# Side-chain choices in a nanobody against a Sulfuriflexus response regulator

The target was a response regulator from Sulfuriflexus, possibly a single domain of it. The site was a largely hydrophobic surface formed by a helix, neighboring strands and loops.

Target sequence: MADNGMKMEKILVVDDDDSFRSFLEELLSHKGYKVISAPNGTRGIELAGLELPDLIVLDVMMPDMSGGMTAHHLSENIATKDIPIIFLTSIISEEQEMMVDNKDGSYQFLAKPIRAERLLEEVKKALQGPSE

Starting nanobody sequence: QVQLVESGGGLVQPGGSLRLSCAASGFTSDIFSMGWYRQAPGKQRELVARFLLWLTKDYADSVKGRFTISGDNAKNTVYLQMNSLKPEDTAVYYCNAILLPRGSGGEPENYWGQGTQVTVSS

Structure prediction before any mutation:
């Protein structure tokens, strides 16, 4: 078998803020994930199709193409429609994160400003997939 | 001007059904969420059901299985099908929409309708 190491789970980060995107790359890479990033929704869609990440961390409020629009495009492509998405947004407070009950588990929302431990917890949960 | 117009409220017997609609006009940006809150006399306004990003739906525990939110993104319209209505569902139902800012640096905008009365009594 030509397995030269453990398969690293791959995360795509889509955010138009260069500094915050770099912060997310560093944080997630430190935890052992392979991280790819895009500065906008159009590039995020392209990379999702090319790289087939295991999870997408996606900013809601981006110029030109919002995270919502980005997610809709991903949902229309059979190759990417099942990739779980964690949305980052300042619109929902941390309390409202707990109130969002997504039965299918495809979409989760985290409040900005992002607490690193909360993000890492949700990333781990999303990568485990639904039980049984 | 942004306007939310609710319709479909009324008086119904326990176990009955009602369908609310809310049509939005005057929006100049994408919707973050659109849905329904309710307020009974002497109580705080509470979430009933909402669409988030036209992708996923969020329901209050008290209405799960009985109420269904649906929507038409092209018309900026949401509907609330209310089945198996109970007296405790009696309230004024308000349409709510939260819009994403149009440009960089703006803040989300929160809009409310005038409300429509739903009364469940025998």
């Amino acid at each position: 078998m030509a397995d030269n190491g453990m398969k690293m789970e791959k995360i795509l980060v889509v955010d138009d803020d260069d500094s915050f995107r770099s912060f997310l790359e560093e944080l997630l890479s430190h935890k052992g994930y392979k991280v790819i990033s895009a500065p906008n929704g159009t590039r995020g869609i392209e990379l999702a199709g090319l790289e087939l990440p295991d999870l997408i961390v996606l900013d809601v409020m981006m110029p030109d193409m919002s995270g919502g629009m980005t997610a809709h495009h991903l949902s229309e492509n059979i190759a990417t429609k099942d990739i779980p998405i964690i949305f980052l947004t300042s619109i929902i407070s941390e309390e409202q994160e707990m109130m969002v009950d997504n039965k299918d588990g495809s979409y989760q929302f985290l409040a900005k400003p992002i607490r690193a431990e909360r993000l890492l917890e949700e990333v781990k949960k999303a990568l485990q997939g639904p039980s049984e | 001007q942004v306007q939310l117009v609710e319709s479909g409220g009324g008086l119904v017997q326990p176990g009955g059904s009602l369908r609310l609609s809310c049509a939005a006009s005057g929006f100049t940006s994408d919707i973050f969420s659109m849905g329904w809150y309710r307020q009974a006399p002497g109580k705080q306004r509470e979430l009933v059901a909402r669409f988030l990003l036209w992708l996923t739906k969020d329901y209050a525990d008290s209405v799960k299985g009985r109420f269904t939110i649906s929507g038409d993104n092209a018309k900026n319209t949401v509907y609330l099908q209310m089945n198996s209505l109970k007296p405790e569902d009696t309230a004024v139902y308000y349409c709510n929409a939260i819009l994403l800012p149009r440009g960089s640096g703006g803040e989300p905008e929160n809009y409310w309708g005038q409300g429509t009365q739903v009364t469940v009594s025998s």

Numbering runs sequentially along each chain and follows no antibody scheme. All structures and binding outcomes were computed, and none was measured.

At the start, the nanobody's CDR2 lay against target F87, V100, Y107 and F109, while CDR1 and CDR3 reached target V60, M61 and I91. Each round made two substitutions in the nanobody and compared the variant with the baseline, the best design up to that point.

Round 1. L53→I/T56→S changed CDR2. L53 had rested against target G68, F87 and F109, with a backbone hydrogen bond to H72, and T56 had touched target Y107 and hydrogen-bonded to N102. Per the model, the pair probably impaired recognition severely, and it was dropped. No reliable complex emerged, leaving no contacts to explain the loss.

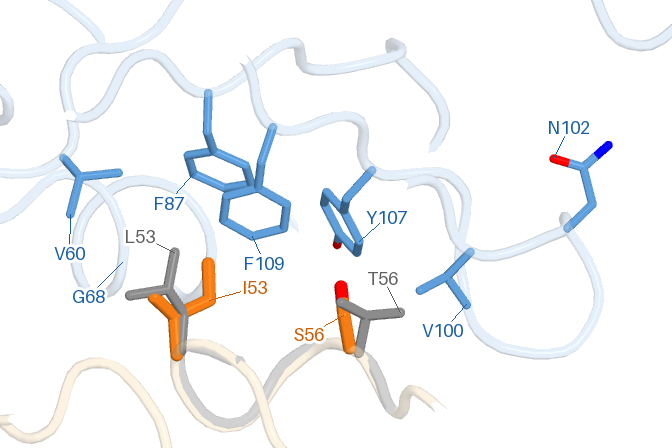
L53→I/T56→S near target G68, F87, N102 and F109, with old side chains gray, new ones orange and target residues blue. Dashes in these pictures mark polar contacts in a single prediction; the text goes by what most predictions agree on, which may be fewer bonds.

Round 2. L52→I/K57→R also changed CDR2, where L52 had contacted target V100 and F109, and K57 had grazed target D101. What the pair did, in the prediction, was boost binding, and it became the baseline. I52 kept only target F109, while R57 brushed target V100 and N102. Nanobody F32, L55 and T56 gained target M98, A71 and V100 respectively, although the H72 hydrogen bond and nanobody L100's contact with V60 disappeared. The benefit may have come from neighbors settling into better hydrophobic packing.

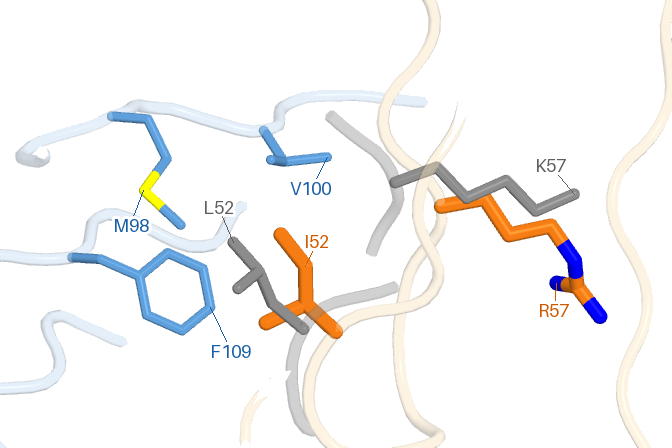
L52→I/K57→R beside target M98, V100 and F109.

Round 3. L55→I/R57→S replaced a CDR2 leucine lying against target A71, F87 and Y107, and the arginine skimming target V100 and N102. The computed verdict was greatly reduced binding, so the baseline stood. The variant could not be placed with confidence. Isoleucine branches closer to the backbone than leucine and may have fitted poorly, but losing the arginine could also have mattered.

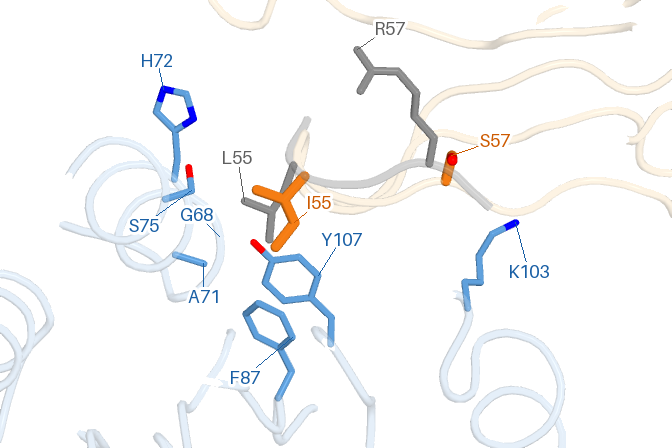
L55→I/R57→S with target A71, F87 and Y107.

Round 4. F32→L/P108→L altered CDR1 and CDR3. F32 had bridged target I91, I92, M98 and F109, and P108 had touched target I91. For this variant, binding was expected to be far weaker than the baseline's, and it was discarded. No dependable arrangement was found. Losing a broad aromatic ring or a loop-stiffening proline could each have been costly.

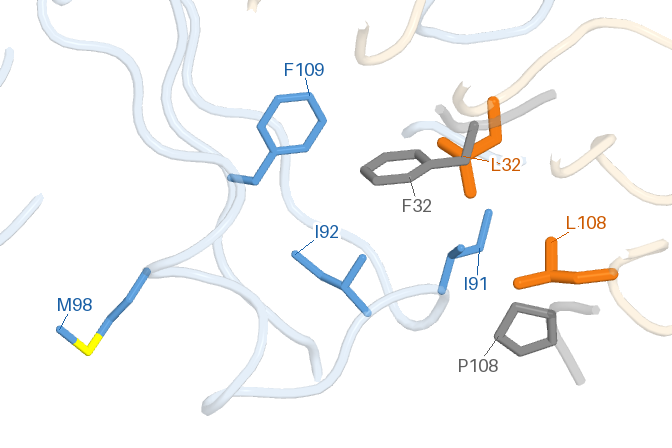
F32→L/P108→L among target I91, I92, M98 and F109.

Round 5. T56→I/R57→K exchanged the threonine contacting target V100 and Y107 and the arginine lightly touching target V100 and N102. The variant was predicted to show much weaker binding than the baseline and was set aside. I56 met target Y107 and F109, while K57 found no steady partner. Nanobody F32 lost target M98, and nanobody D58 lost target V100. The bulkier residue at 56 may have displaced its neighbors.

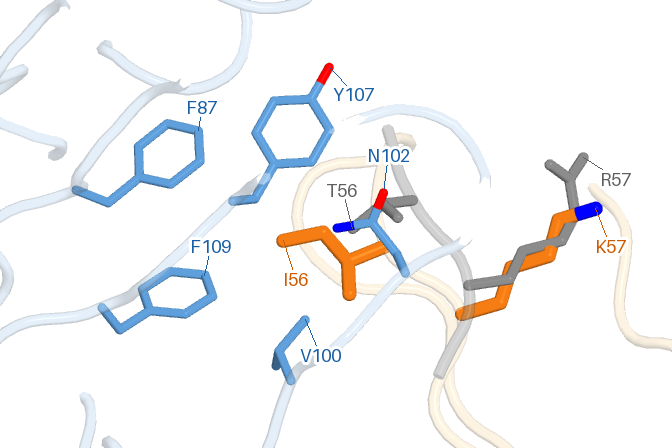
T56→I/R57→K near target V100, N102, Y107 and F109.

Round 6. T56→M/L100→K involved the same threonine, against target V100 and Y107, and a CDR3 leucine against target M61 and I91. Per the model, recognition probably suffered badly, and the baseline was kept. The nanobody shifted, and K100 only grazed target S90 and I91. M56 reached target F87, Y107 and F109, while nanobody L55 lost F87 and Y107. Methionine seemed to take over its neighbor's place, and new contacts elsewhere did not compensate.

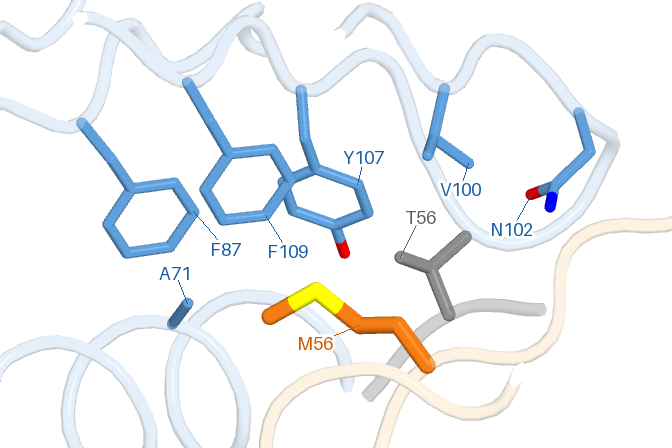
T56→M with target F87, V100, Y107 and F109.

Round 7. F32→Y/L55→F modified the ring touching target I91, I92, M98 and F109, and the leucine touching target A71, F87 and Y107. What this did in the model was reduce binding sharply, so neither substitution was retained. The complex had no trustworthy orientation. A hydroxyl among hydrophobic residues and extra bulk beside the target helix were both plausible liabilities.

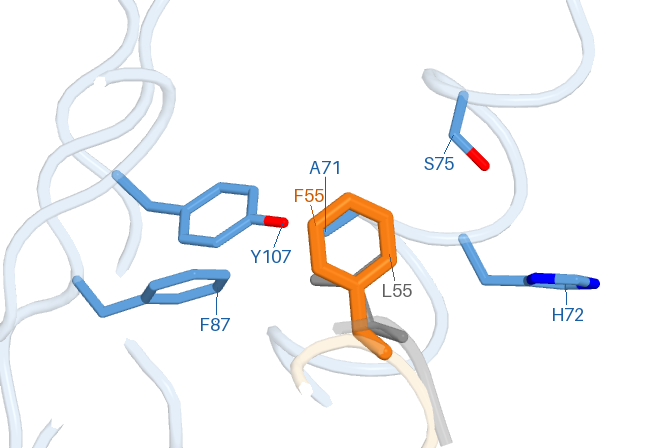
L55→F beside target A71, H72, F87 and Y107.

Round 8. R50→L/T56→E replaced two CDR2 residues: R50 had brushed target M98, and T56 had contacted target V100 and Y107. The predicted verdict was heavily reduced binding, and the baseline remained. No credible binding geometry resulted. Glutamate may have been unsuitable because burying a charge against nonpolar surface costs hydration, although its effect was not isolated.

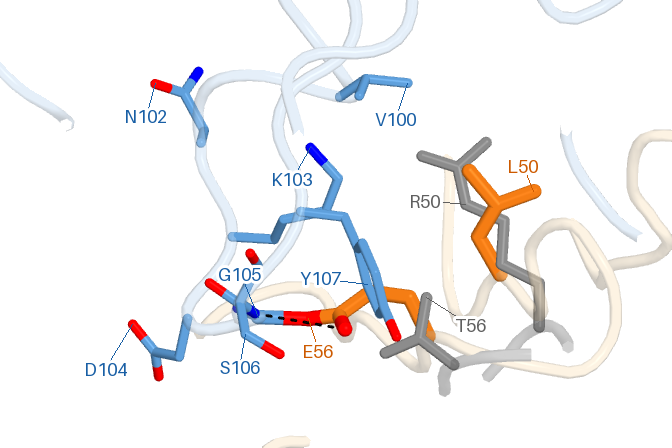
R50→L/T56→E near target V100, D104 and Y107.

Round 9. F32→Y/L100→H made two hydrophobic residues more polar. F32 had touched target I91, I92, M98 and F109, and L100 target M61 and I91. Binding was expected to be weaker than the baseline's, and the variant was not adopted. H100 preserved both contacts, and nanobody I52 gained target M98, but Y32 lost M98 and F109. The added hydroxyl perhaps kept the ring from seating fully.

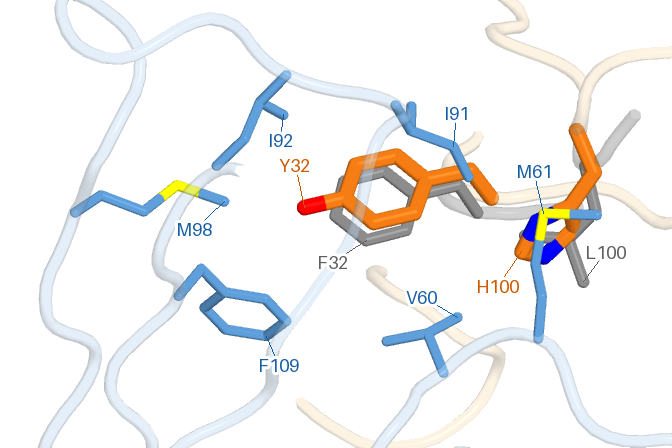
F32→Y/L100→H with target M61, I91, I92, M98 and F109.

Round 10. L53→R/L100→Y removed the leucines lying against target G68, F87 and F109 and against target M61 and I91, respectively. The variant was predicted to bind far more weakly than the baseline, which was retained. Its placement was unresolved. A long, charged arginine seemed ill suited to the nonpolar space around nanobody position 53, though the tyrosine could have contributed.

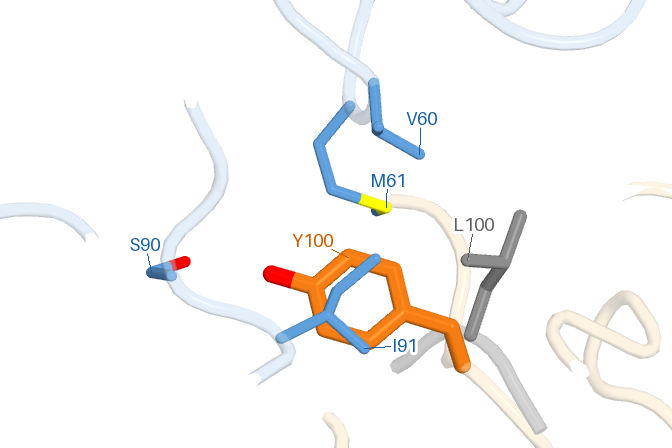
L100→Y, overlaid on the baseline's pose, near target V60, M61 and I91.

Round 11. T56→A/G103→R changed the threonine against target V100 and Y107 and a CDR3 glycine with no steady contact. Per the model, the pair probably enhanced recognition, and it became the baseline. A56 held both contacts with just a methyl group, and R103 grazed target M61. Nanobody I52 gained target M98, and nanobody R57 formed a backbone hydrogen bond to target D104. A smaller residue at 56 may have let CDR2 sit closer, though the credit could not be divided.

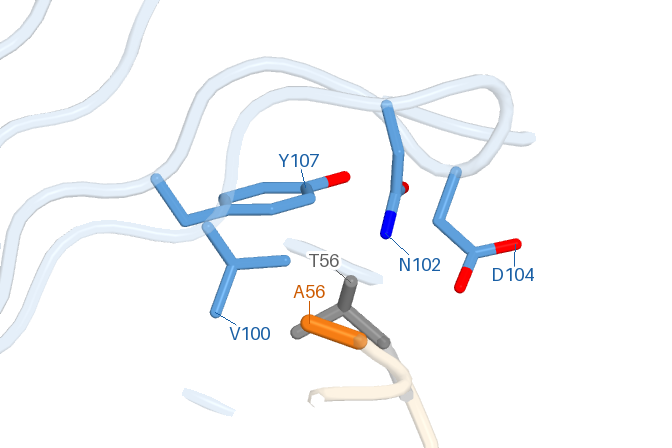
T56→A beside target V100, N102, D104 and Y107.

Round 12. S33→T/S104→K replaced a CDR1 serine without a steady partner and a CDR3 serine just touching target M61. What the pair did, as modelled, was boost binding, and both were carried forward. T33 still had no lasting contact, whereas K104 formed a salt bridge with target D16. Lysine's reach and positive charge suited this acidic loop residue and likely outweighed nanobody L100's loss of target I91.

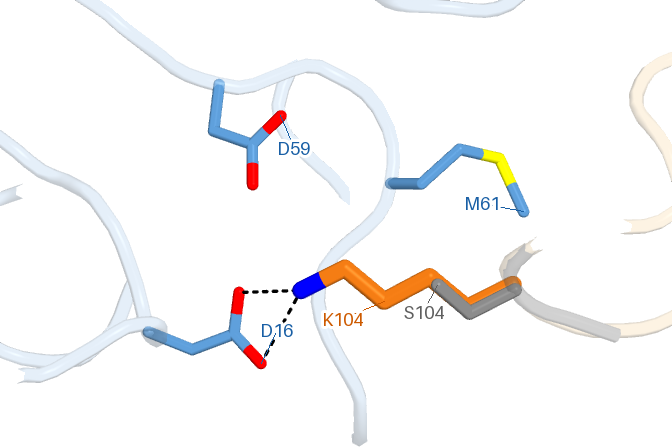
S104→K near target D16, D59 and M61.

Round 13. P101→V/R103→K altered CDR3, where P101 had rested against target M61 and I91, and R103 had skimmed target M61. The computed verdict was reduced binding, leaving the baseline in place. V101 only brushed target I91, and nanobody K103 had no steady contact. Nanobody R102 gained target I91, but the salt bridge to target D16 vanished. Proline may have held the loop in a shape that aimed nanobody K104 at its partner.

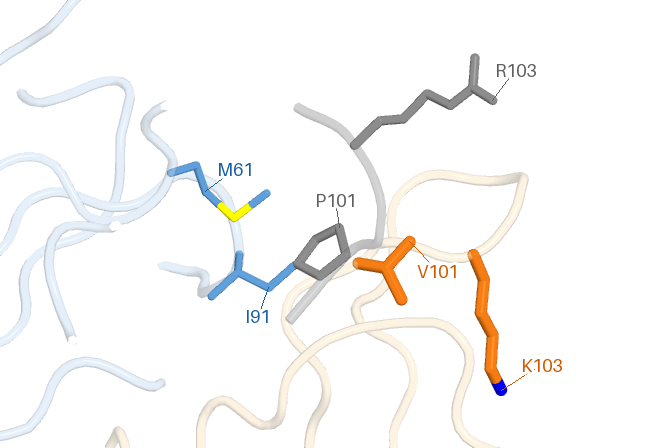
P101→V/R103→K with target M61 and I91.

Round 14. R50→Y/A56→V changed the arginine now lying against target M98 and the alanine against target V100 and Y107. For this variant, the expected binding was far weaker than the baseline's, and the pair was rejected. No convincing complex was obtained. Valine might have crowded position 56 again, but the tyrosine was an equally possible cause.

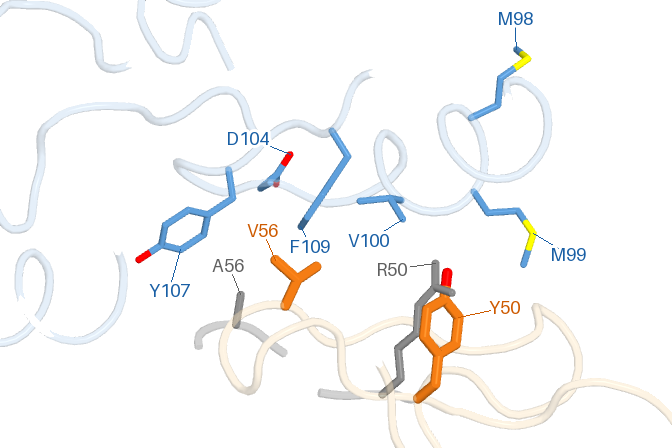
R50→Y/A56→V near target M98, V100 and Y107.

Round 15. L53→I/R57→T replaced the leucine against target G68, F87 and F109, and an arginine that by now had backbone hydrogen bonds to target N102 and D104 plus a salt bridge to D104. The variant was predicted to show much weaker binding, so the baseline held. I53 kept all three partners, but T57 retained only the N102 bond. Nanobody R50 lost target M98, and nanobody L55 lost target F87. The missing charge pair was a likely cause, though isoleucine may also have disturbed its neighbors.

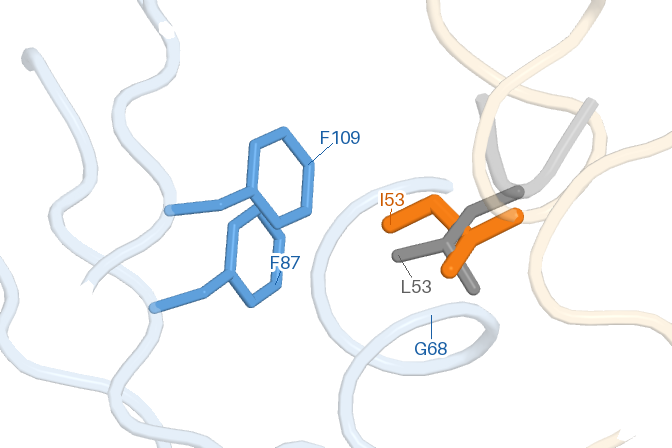
L53→I against target G68, F87 and F109.

Round 16. F32→L/L55→Y shrank the residue touching target I91, I92, M98 and F109, and enlarged the one touching target A71, F87 and Y107. Per the model, recognition was probably much impaired, and the pair was dropped. Y55 added target S75 and I85, but L32 merely grazed target I91. The nanobody moved, gaining some contacts while its R50 and I52 lost target M98. Wider contact at one position apparently could not replace the aromatic anchor at another.

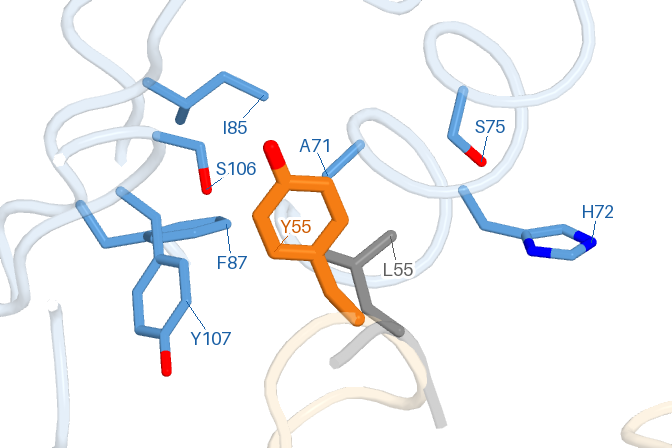
L55→Y with target A71, S75, I85, F87 and Y107.

Round 17. A56→Y/R57→L exchanged the alanine against target V100 and Y107 and the arginine bonded to target N102 and D104. What this did, by prediction, was cut binding steeply, and the baseline stayed. The nanobody shifted: Y56 met target F87 and Y107, L57 only skimmed Y107, and nanobody L55 lost F87. Nanobody R50 and I52 also left target M98. Crowding and the loss of polar bonds probably acted together.

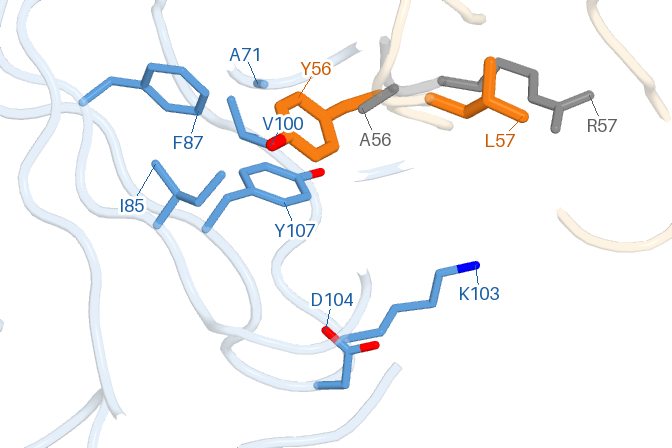
A56→Y/R57→L near target F87, V100, D104 and Y107.

The best design came from round 12 and carried S33→T/L52→I/T56→A/K57→R/G103→R/S104→K. It had a confidently modelled interface and was predicted to bind far better than the start.

Final nanobody sequence: QVQLVESGGGLVQPGGSLRLSCAASGFTSDIFTMGWYRQAPGKQRELVARFILWLARDYADSVKGRFTISGDNAKNTVYLQMNSLKPEDTAVYYCNAILLPRRKGGEPENYWGQGTQVTVSS

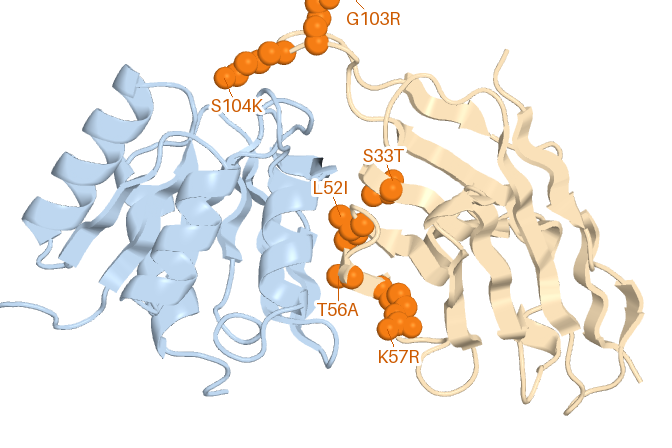
The final complex, with the target pale blue, the nanobody pale orange and side chains differing from the start as orange spheres.

The predictions favored a closely fitted hydrophobic center. On the nanobody, that meant phenylalanine at 32 against target I91, I92, M98 and F109, isoleucine at 52 against M98 and F109, and leucines at 53 and 55 around target F87. Position 56 appeared to suit a small alanine against target V100 and Y107, while L100 and P101 of CDR3 covered target M61.

At the edges, the predictions favored long, positively charged nanobody side chains facing acidic residues: R57 toward target D104 and K104 toward target D16. They disfavored variants with bulk at 56, charge in the hydrophobic center, reshaped leucines at 53 or 55, or replacements for F32, R50, R57 or P101. Because substitutions always came in pairs, these preferences remained inferences about individual positions.